The target was a two-component sensor and regulator histidine kinase response regulator from Legionella.

Target sequence: MRVLIVEDGAFNAFCLTRLLESVCQQAQVTVVGDSLSALNYLRHNTPALVIVDGHLRAGDGLKCNGPALVDAIWQTNPHLPVLAWSDCETMRHAFAEIFKQYNKPFNEHTYWPKVVSHERIRMSFSYLLRTGSGSFEPLQRSERVEILHA

Starting minibinder sequence: NEDEELGKRILRLLQTFANFVEEIEELDEDLIEEIEDLMLDEDDAFDSFESEEEFLNFVDQAYSLVSEDEEKRRRIRRRARRVFRRIARRRR

Here is the predicted structure of the unmutated complex.
Amino acid sequence: MRVLIVEDGAFNAFCLTRLLESVCQQAQVTVVGDSLSALNYLRHNTPALVIVDGHLRAGDGLKCNGPALVDAIWQTNPHLPVLAWSDCETMRHAFAEIFKQYNKPFNEHTYWPKVVSHERIRMSFSYLLRTGSGSFEPLQRSERVEILHA
Amino acid sequence: NEDEELGKRILRLLQTFANFVEEIEELDEDLIEEIEDLMLDEDDAFDSFESEEEFLNFVDQAYSLVSEDEEKRRRIRRRARRVFRRIARRRR
């Protein structure tokens, strides 16, 4: 299972990578540090999940925070599961608005605090792989219709 | 308030480190030191403390602003003590 982490802090990225690998030994984690690198990765790769930090460096024209990246991701990859990862209340609200705009659930399975347990990781993986296109599914027309009715 | 913001930054880092140590069952000392170094390199929040006592008291005060859980406070304080010992070694 391929996971993309978008996080500019090496400490946070390392800790989460090791936690993910300990929950799922099959996990293949890629870390990128900014929105441009994330979007470039997605042009050539289809991960099962993208984990997006709320605070990202602005240096790529997106003026980037994580919510803006999620908006960009879902414009071209509407079925790609995205998990928001932040302790910032301002970012949590911004993530919630983008998830609502795309008619995506925003709950304990799709949003993590920075400090996250094995159990929460396991539950989120089970939820996202069960309800989303966590494995190589093509873009679905029905998912597009859901977004339009939001 | 710069002291409150500094406390939030330090607590976030310490809580992440503590959670990592609790959730990963088999850690060797080399890995723990690597993680400590990554944490200390990521944020200069730790640079202004000259003594272990000063640092630990600051961490206790910052924690008290967000929680009354004494057992978790003692765990964070123990983790902070280890981190300060790493800071002291790096300064030599």

All structures and outcomes described here were computed, and none was checked by experiment.

The binder mutation E42S was predicted to be neutral, and the starting design remained the baseline. In helix 2, E42 had rested against target G9 and F11, hydrogen bonding to N12 and the F11 backbone. Serine only grazed target A10 and F11. Elsewhere, binder F17 gained contact with target F11, while binder L31 lost target F14. The glutamate's hydrogen bonds therefore seemed dispensable, or offset by the repacking.

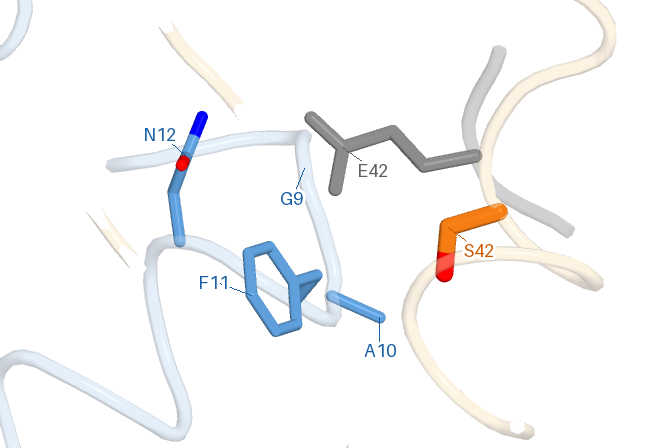
E42S is shown with the old side chain in gray, the new one in orange and target G9, A10, F11 and N12 in blue. In every panel, a dashed line is a polar contact in that particular model; only those that persist from model to model count as bonds in the text.

R12Y/I24V came out far behind the baseline in the prediction. In helix 1, R12 had only brushed target D87, whereas tyrosine lay against target N12 and K114 and hydrogen bonded to N12. In the loop, valine kept isoleucine's contact with target L19, but neighboring binder E23 stopped packing against target H118. These contacts did not readily explain so large a setback, and neither mutation could be blamed alone.

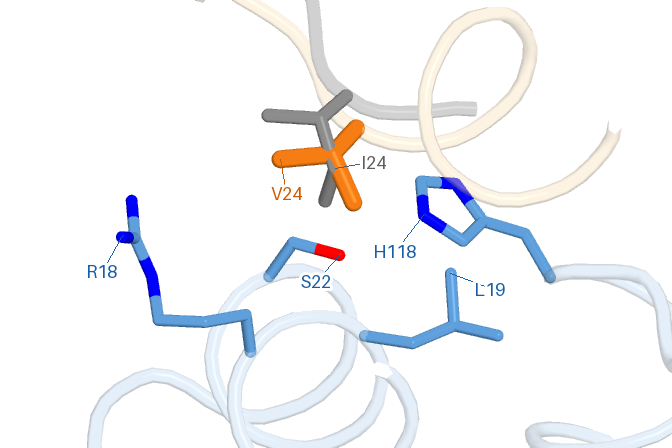
I24V is shown beside target R18, L19, S22 and H118.

R12A/F20D was expected to hurt severely, and no reliable bound arrangement emerged. Alanine replaced an arginine that scarcely reached the target, but F20 in helix 1 had covered target C15 and R18. Exchanging that ring for a small carboxylate, which is costly to remove from water, was the likelier cause, even with the target's arginine nearby.

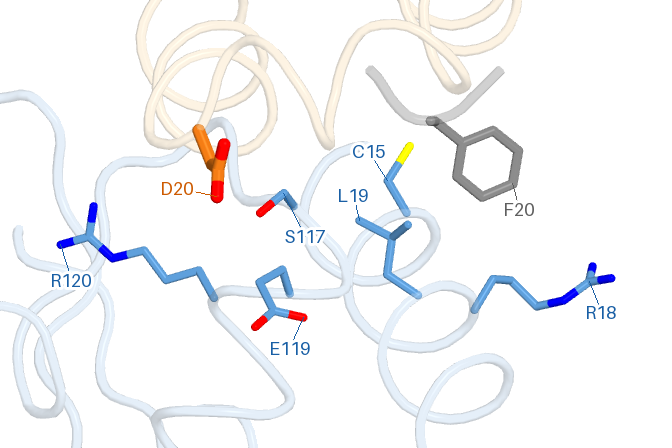
F20D is overlaid on the baseline pose near target C15, R18 and L19.

L38Y/M39F was predicted to be strongly deleterious, leaving the binder's placement uncertain. In helix 2, L38 had touched target F11 and F14, and M39 had touched F11. Aromatic rings can pair well, but these larger, stiffer side chains may not have fitted where aliphatic ones had settled around the target's phenylalanines.

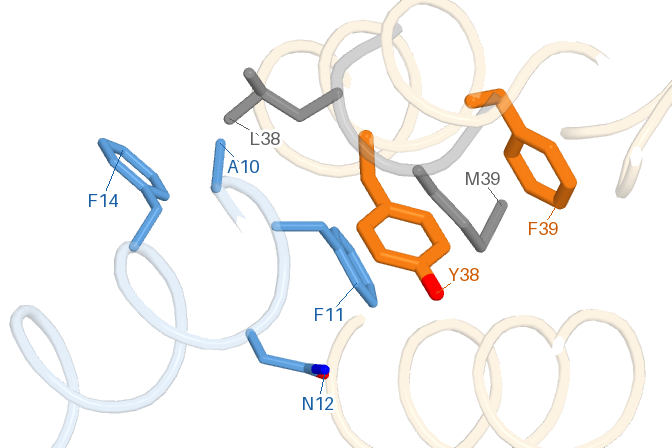
L38Y/M39F is overlaid on the baseline pose near target A10, F11, N12 and F14.

The prediction put I24M/E34K far behind, with no dependable model of the complex. Binder I24 had leaned on target L19, while E34 in helix 2 had made no consistent target contact. The loss of a branched side chain in the loop, the charge reversal or both could have been responsible.

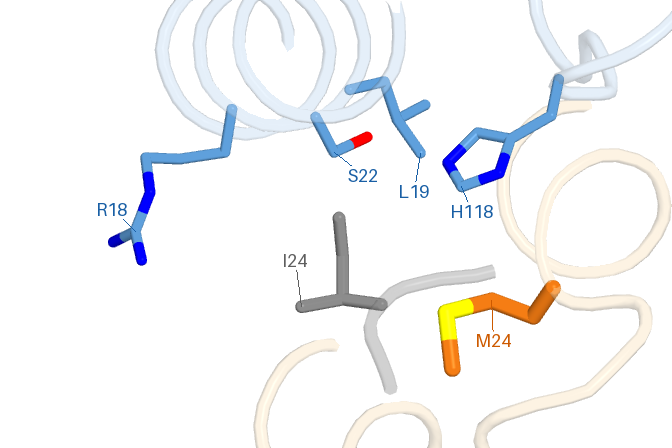
I24M is overlaid on the baseline pose near target R18, L19, S22 and H118.

E23D/E34D was expected to hurt greatly, and the variant could not be placed with confidence. At the end of helix 1, E23 had lain against target L19, S117 and H118, its backbone hydrogen bonding to H118. Both mutations kept the charge and removed one methylene group, which pointed to reach or to aspartate's weaker preference for helices.

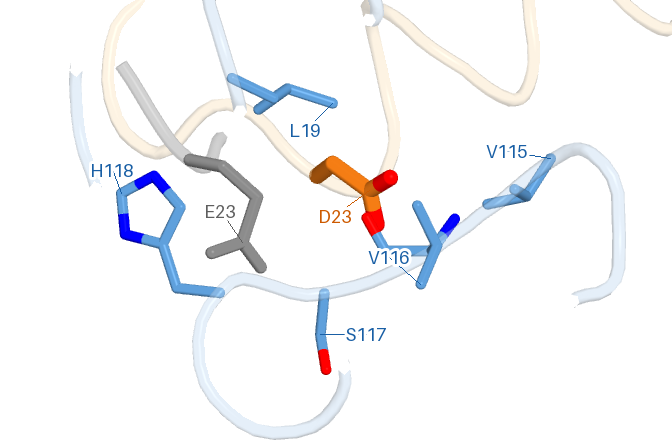
E23D is overlaid on the baseline pose near target L19, S117 and H118.

L13Y was predicted to be beneficial and became the new baseline. This helix 1 position contacted target F11 both before and after the mutation. Since its partner was unchanged, the gain plausibly came from tyrosine offering a broader, aromatic surface to the phenylalanine.

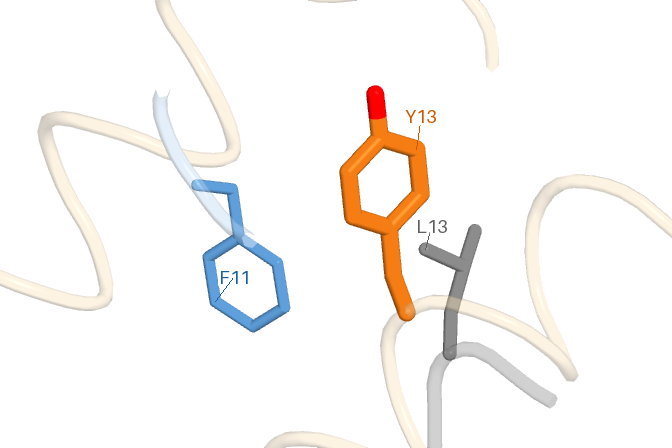
L13Y is shown beside target F11.

Y13I/E34R fell far behind this new baseline in the prediction and had no well-defined binding mode. Isoleucine removed the ring just placed against target F11. Arginine reversed the charge of binder E34, which in the new baseline touched target F14. Either change might have disturbed the packing around the two phenylalanines.

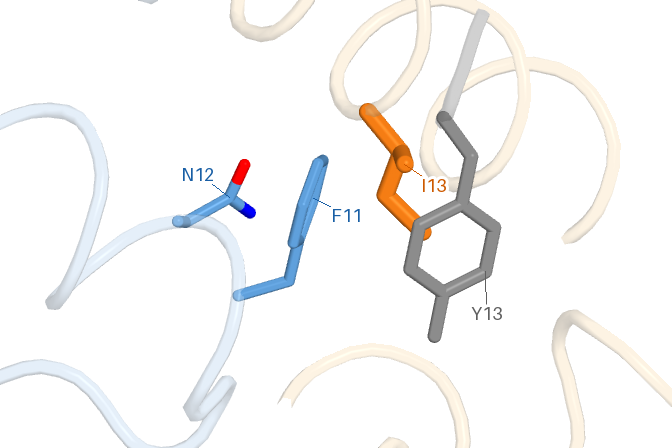
Y13I is shown beside target F11 and N12.

For F17Y/I35W, the predicted effect was severely deleterious, with no trustworthy placement on the target. F17 in helix 1 had only skimmed target F11, whereas I35 in helix 2 had engaged both F11 and F14. Tryptophan may have crowded that site, although its effect was not separated from that of the added hydroxyl at binder position 17.

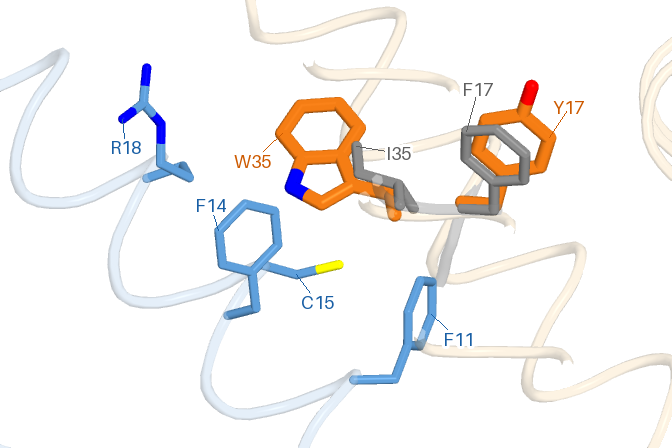
F17Y/I35W is shown with target F11, F14, C15 and R18.

Q15I/N19R was expected to hurt badly, and its modelled complex was unreliable. In helix 1, Q15 had made only glancing contact with target V115, while N19 had rested on V115 and hydrogen bonded to the backbone of target V116. A short amide suits an exposed stretch of backbone, and the much longer arginine may have been unable to reproduce that geometry.

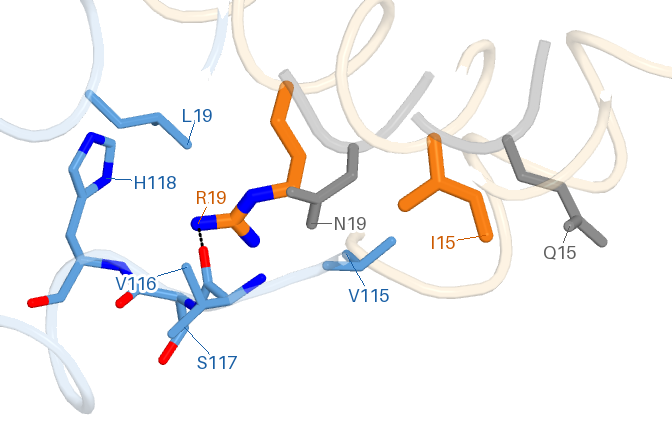
Q15I/N19R is shown with target V115, V116 and S117.

E23D/I35N came out far behind in the prediction, without a convincing bound structure. It shortened binder E23, which in this baseline touched target L19 and S117 and hydrogen bonded to the H118 backbone. It also put a polar amide where binder I35 had met target F11 and F14, so both parts of the interface may have suffered.

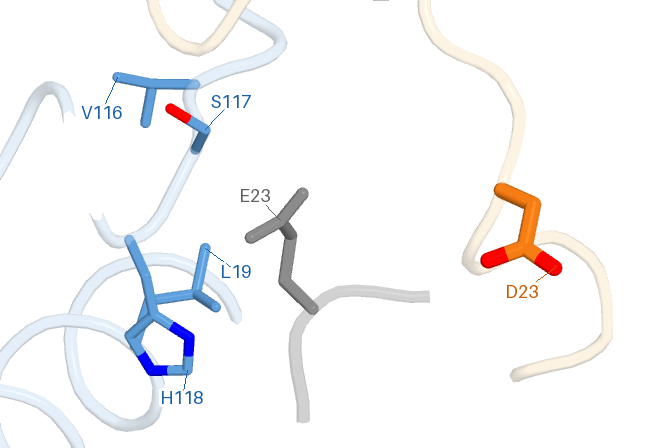
E23D is overlaid on the baseline pose near target L19, V116, S117 and H118.

The single mutation E34W was predicted to be highly deleterious, and the binder's position became uncertain. Although E34 had touched target F14, a large aromatic side chain was no substitute. The cause might have been its bulk or the loss of negative charge.

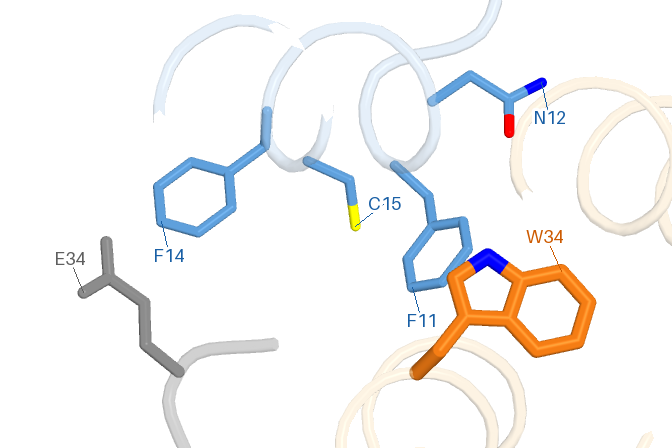
E34W is overlaid on the baseline pose near target F11, N12, F14 and C15.

On its own, E23D was expected to hurt severely, again yielding no reliable complex. It was thus damaging enough to account for the earlier pairs containing it, though that did not clear its partners. Glutamate's extra methylene probably let it lie along target L19 and S117 while reaching the H118 backbone.

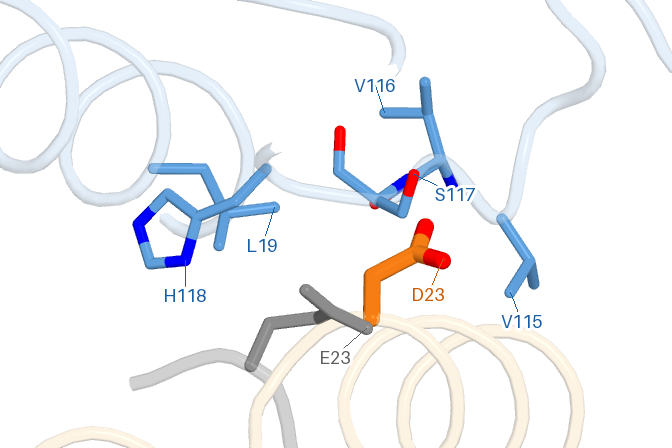
E23D is overlaid on the baseline pose near target L19 and V115 through H118.

E34R alone landed far behind in the prediction, with its binding mode unresolved. The result for Y13I/E34R therefore said little about isoleucine at binder position 13. Every variant that replaced E34, the binder residue beside target F14, had fared poorly, suggesting a preference for glutamate that this contact alone did not explain.

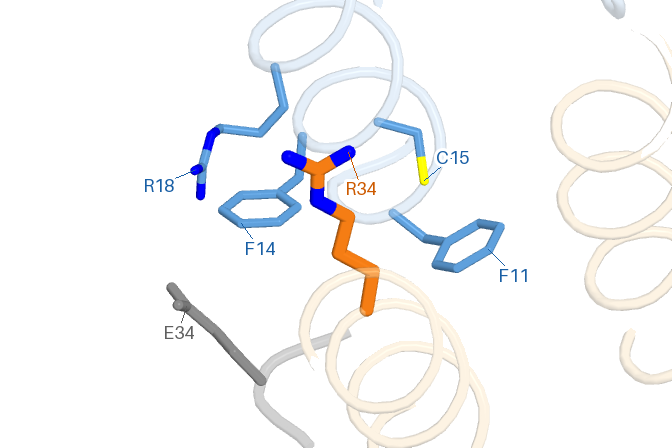
E34R is overlaid on the baseline pose near target F11, F14, C15 and R18.

N19M/M39W was predicted to be strongly deleterious and gave no credible placement. Methionine lacked the amide with which binder N19 had bonded to the target V116 backbone, and tryptophan replaced a flexible chain against target F11. Both positions had now fared poorly twice, but always alongside another mutation.

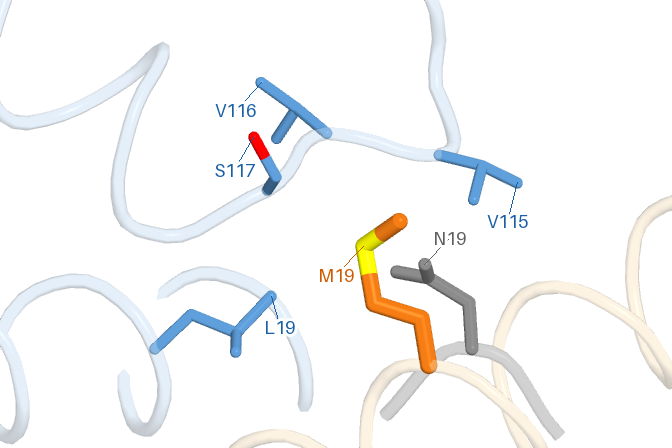
N19M is shown beside target L19, V115, V116 and S117.

T16I/E42Q came out far ahead in the prediction and was carried forward as the baseline. In helix 1, isoleucine kept threonine's contacts with target F11 and C15 and added K114. Glutamine retained what E42 had done in the preceding baseline, touching target G9 and F11 and hydrogen bonding to the backbone of A10 and F11. Greater nonpolar coverage at binder position 16 may have helped, as may a neutral amide that is easier to desolvate at 42, but neither mutation was tried alone.

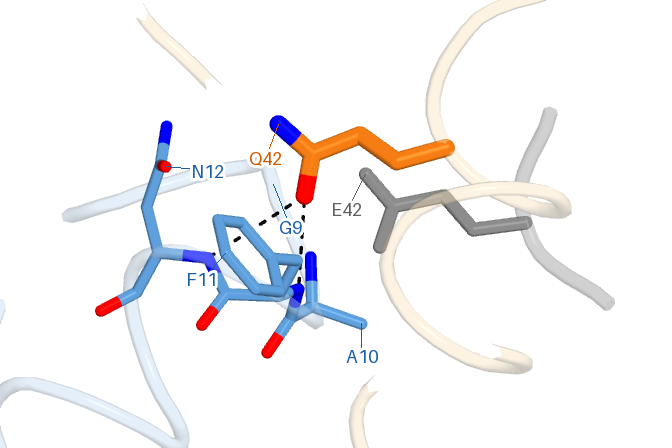
E42Q is shown beside target G9, A10, F11 and N12.

The best design overall was L13Y/T16I/E42Q, which was predicted to be far ahead of the start and had a confidently modelled interface.

Final sequence: NEDEELGKRILRYLQIFANFVEEIEELDEDLIEEIEDLMLDQDDAFDSFESEEEFLNFVDQAYSLVSEDEEKRRRIRRRARRVFRRIARRRR

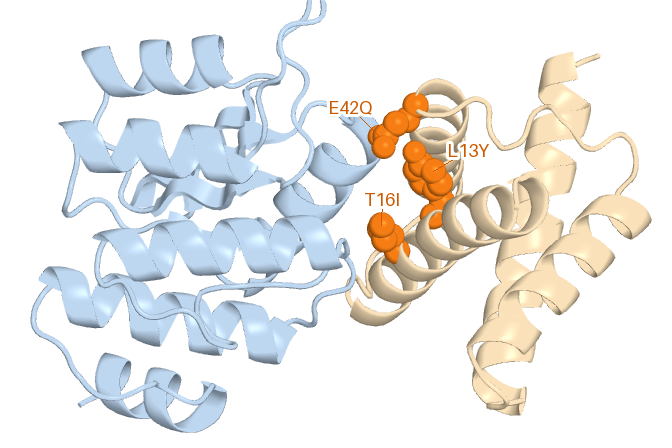
The whole final complex is shown with the target in pale blue, the binder in pale orange and the mutated side chains as orange spheres.

The predictions favored a binder that surrounded target F11 and F14 with well-fitted hydrophobic side chains: aromatic Y13 and branched I16 from helix 1, and aliphatic L31, I35, L38 and M39 from helix 2. Binder F20 and I24 extended this cover across target C15, R18 and L19. Polar groups engaged the target's backbone, with the short amide of binder N19 at V116, the longer E23 at H118 and Q42 at A10 and F11, although position 42 had also tolerated serine. Binder R12 formed a salt bridge with target D87 in the final model.

The clearest changes to avoid, according to the predictions, were shortening binder E23 to aspartate and replacing E34 with tryptophan or arginine. Paired mutations argued more tentatively against aromatic bulk at binder positions 35, 38 and 39, small polar or charged residues at 20 and 35, and loss of the amide at 19.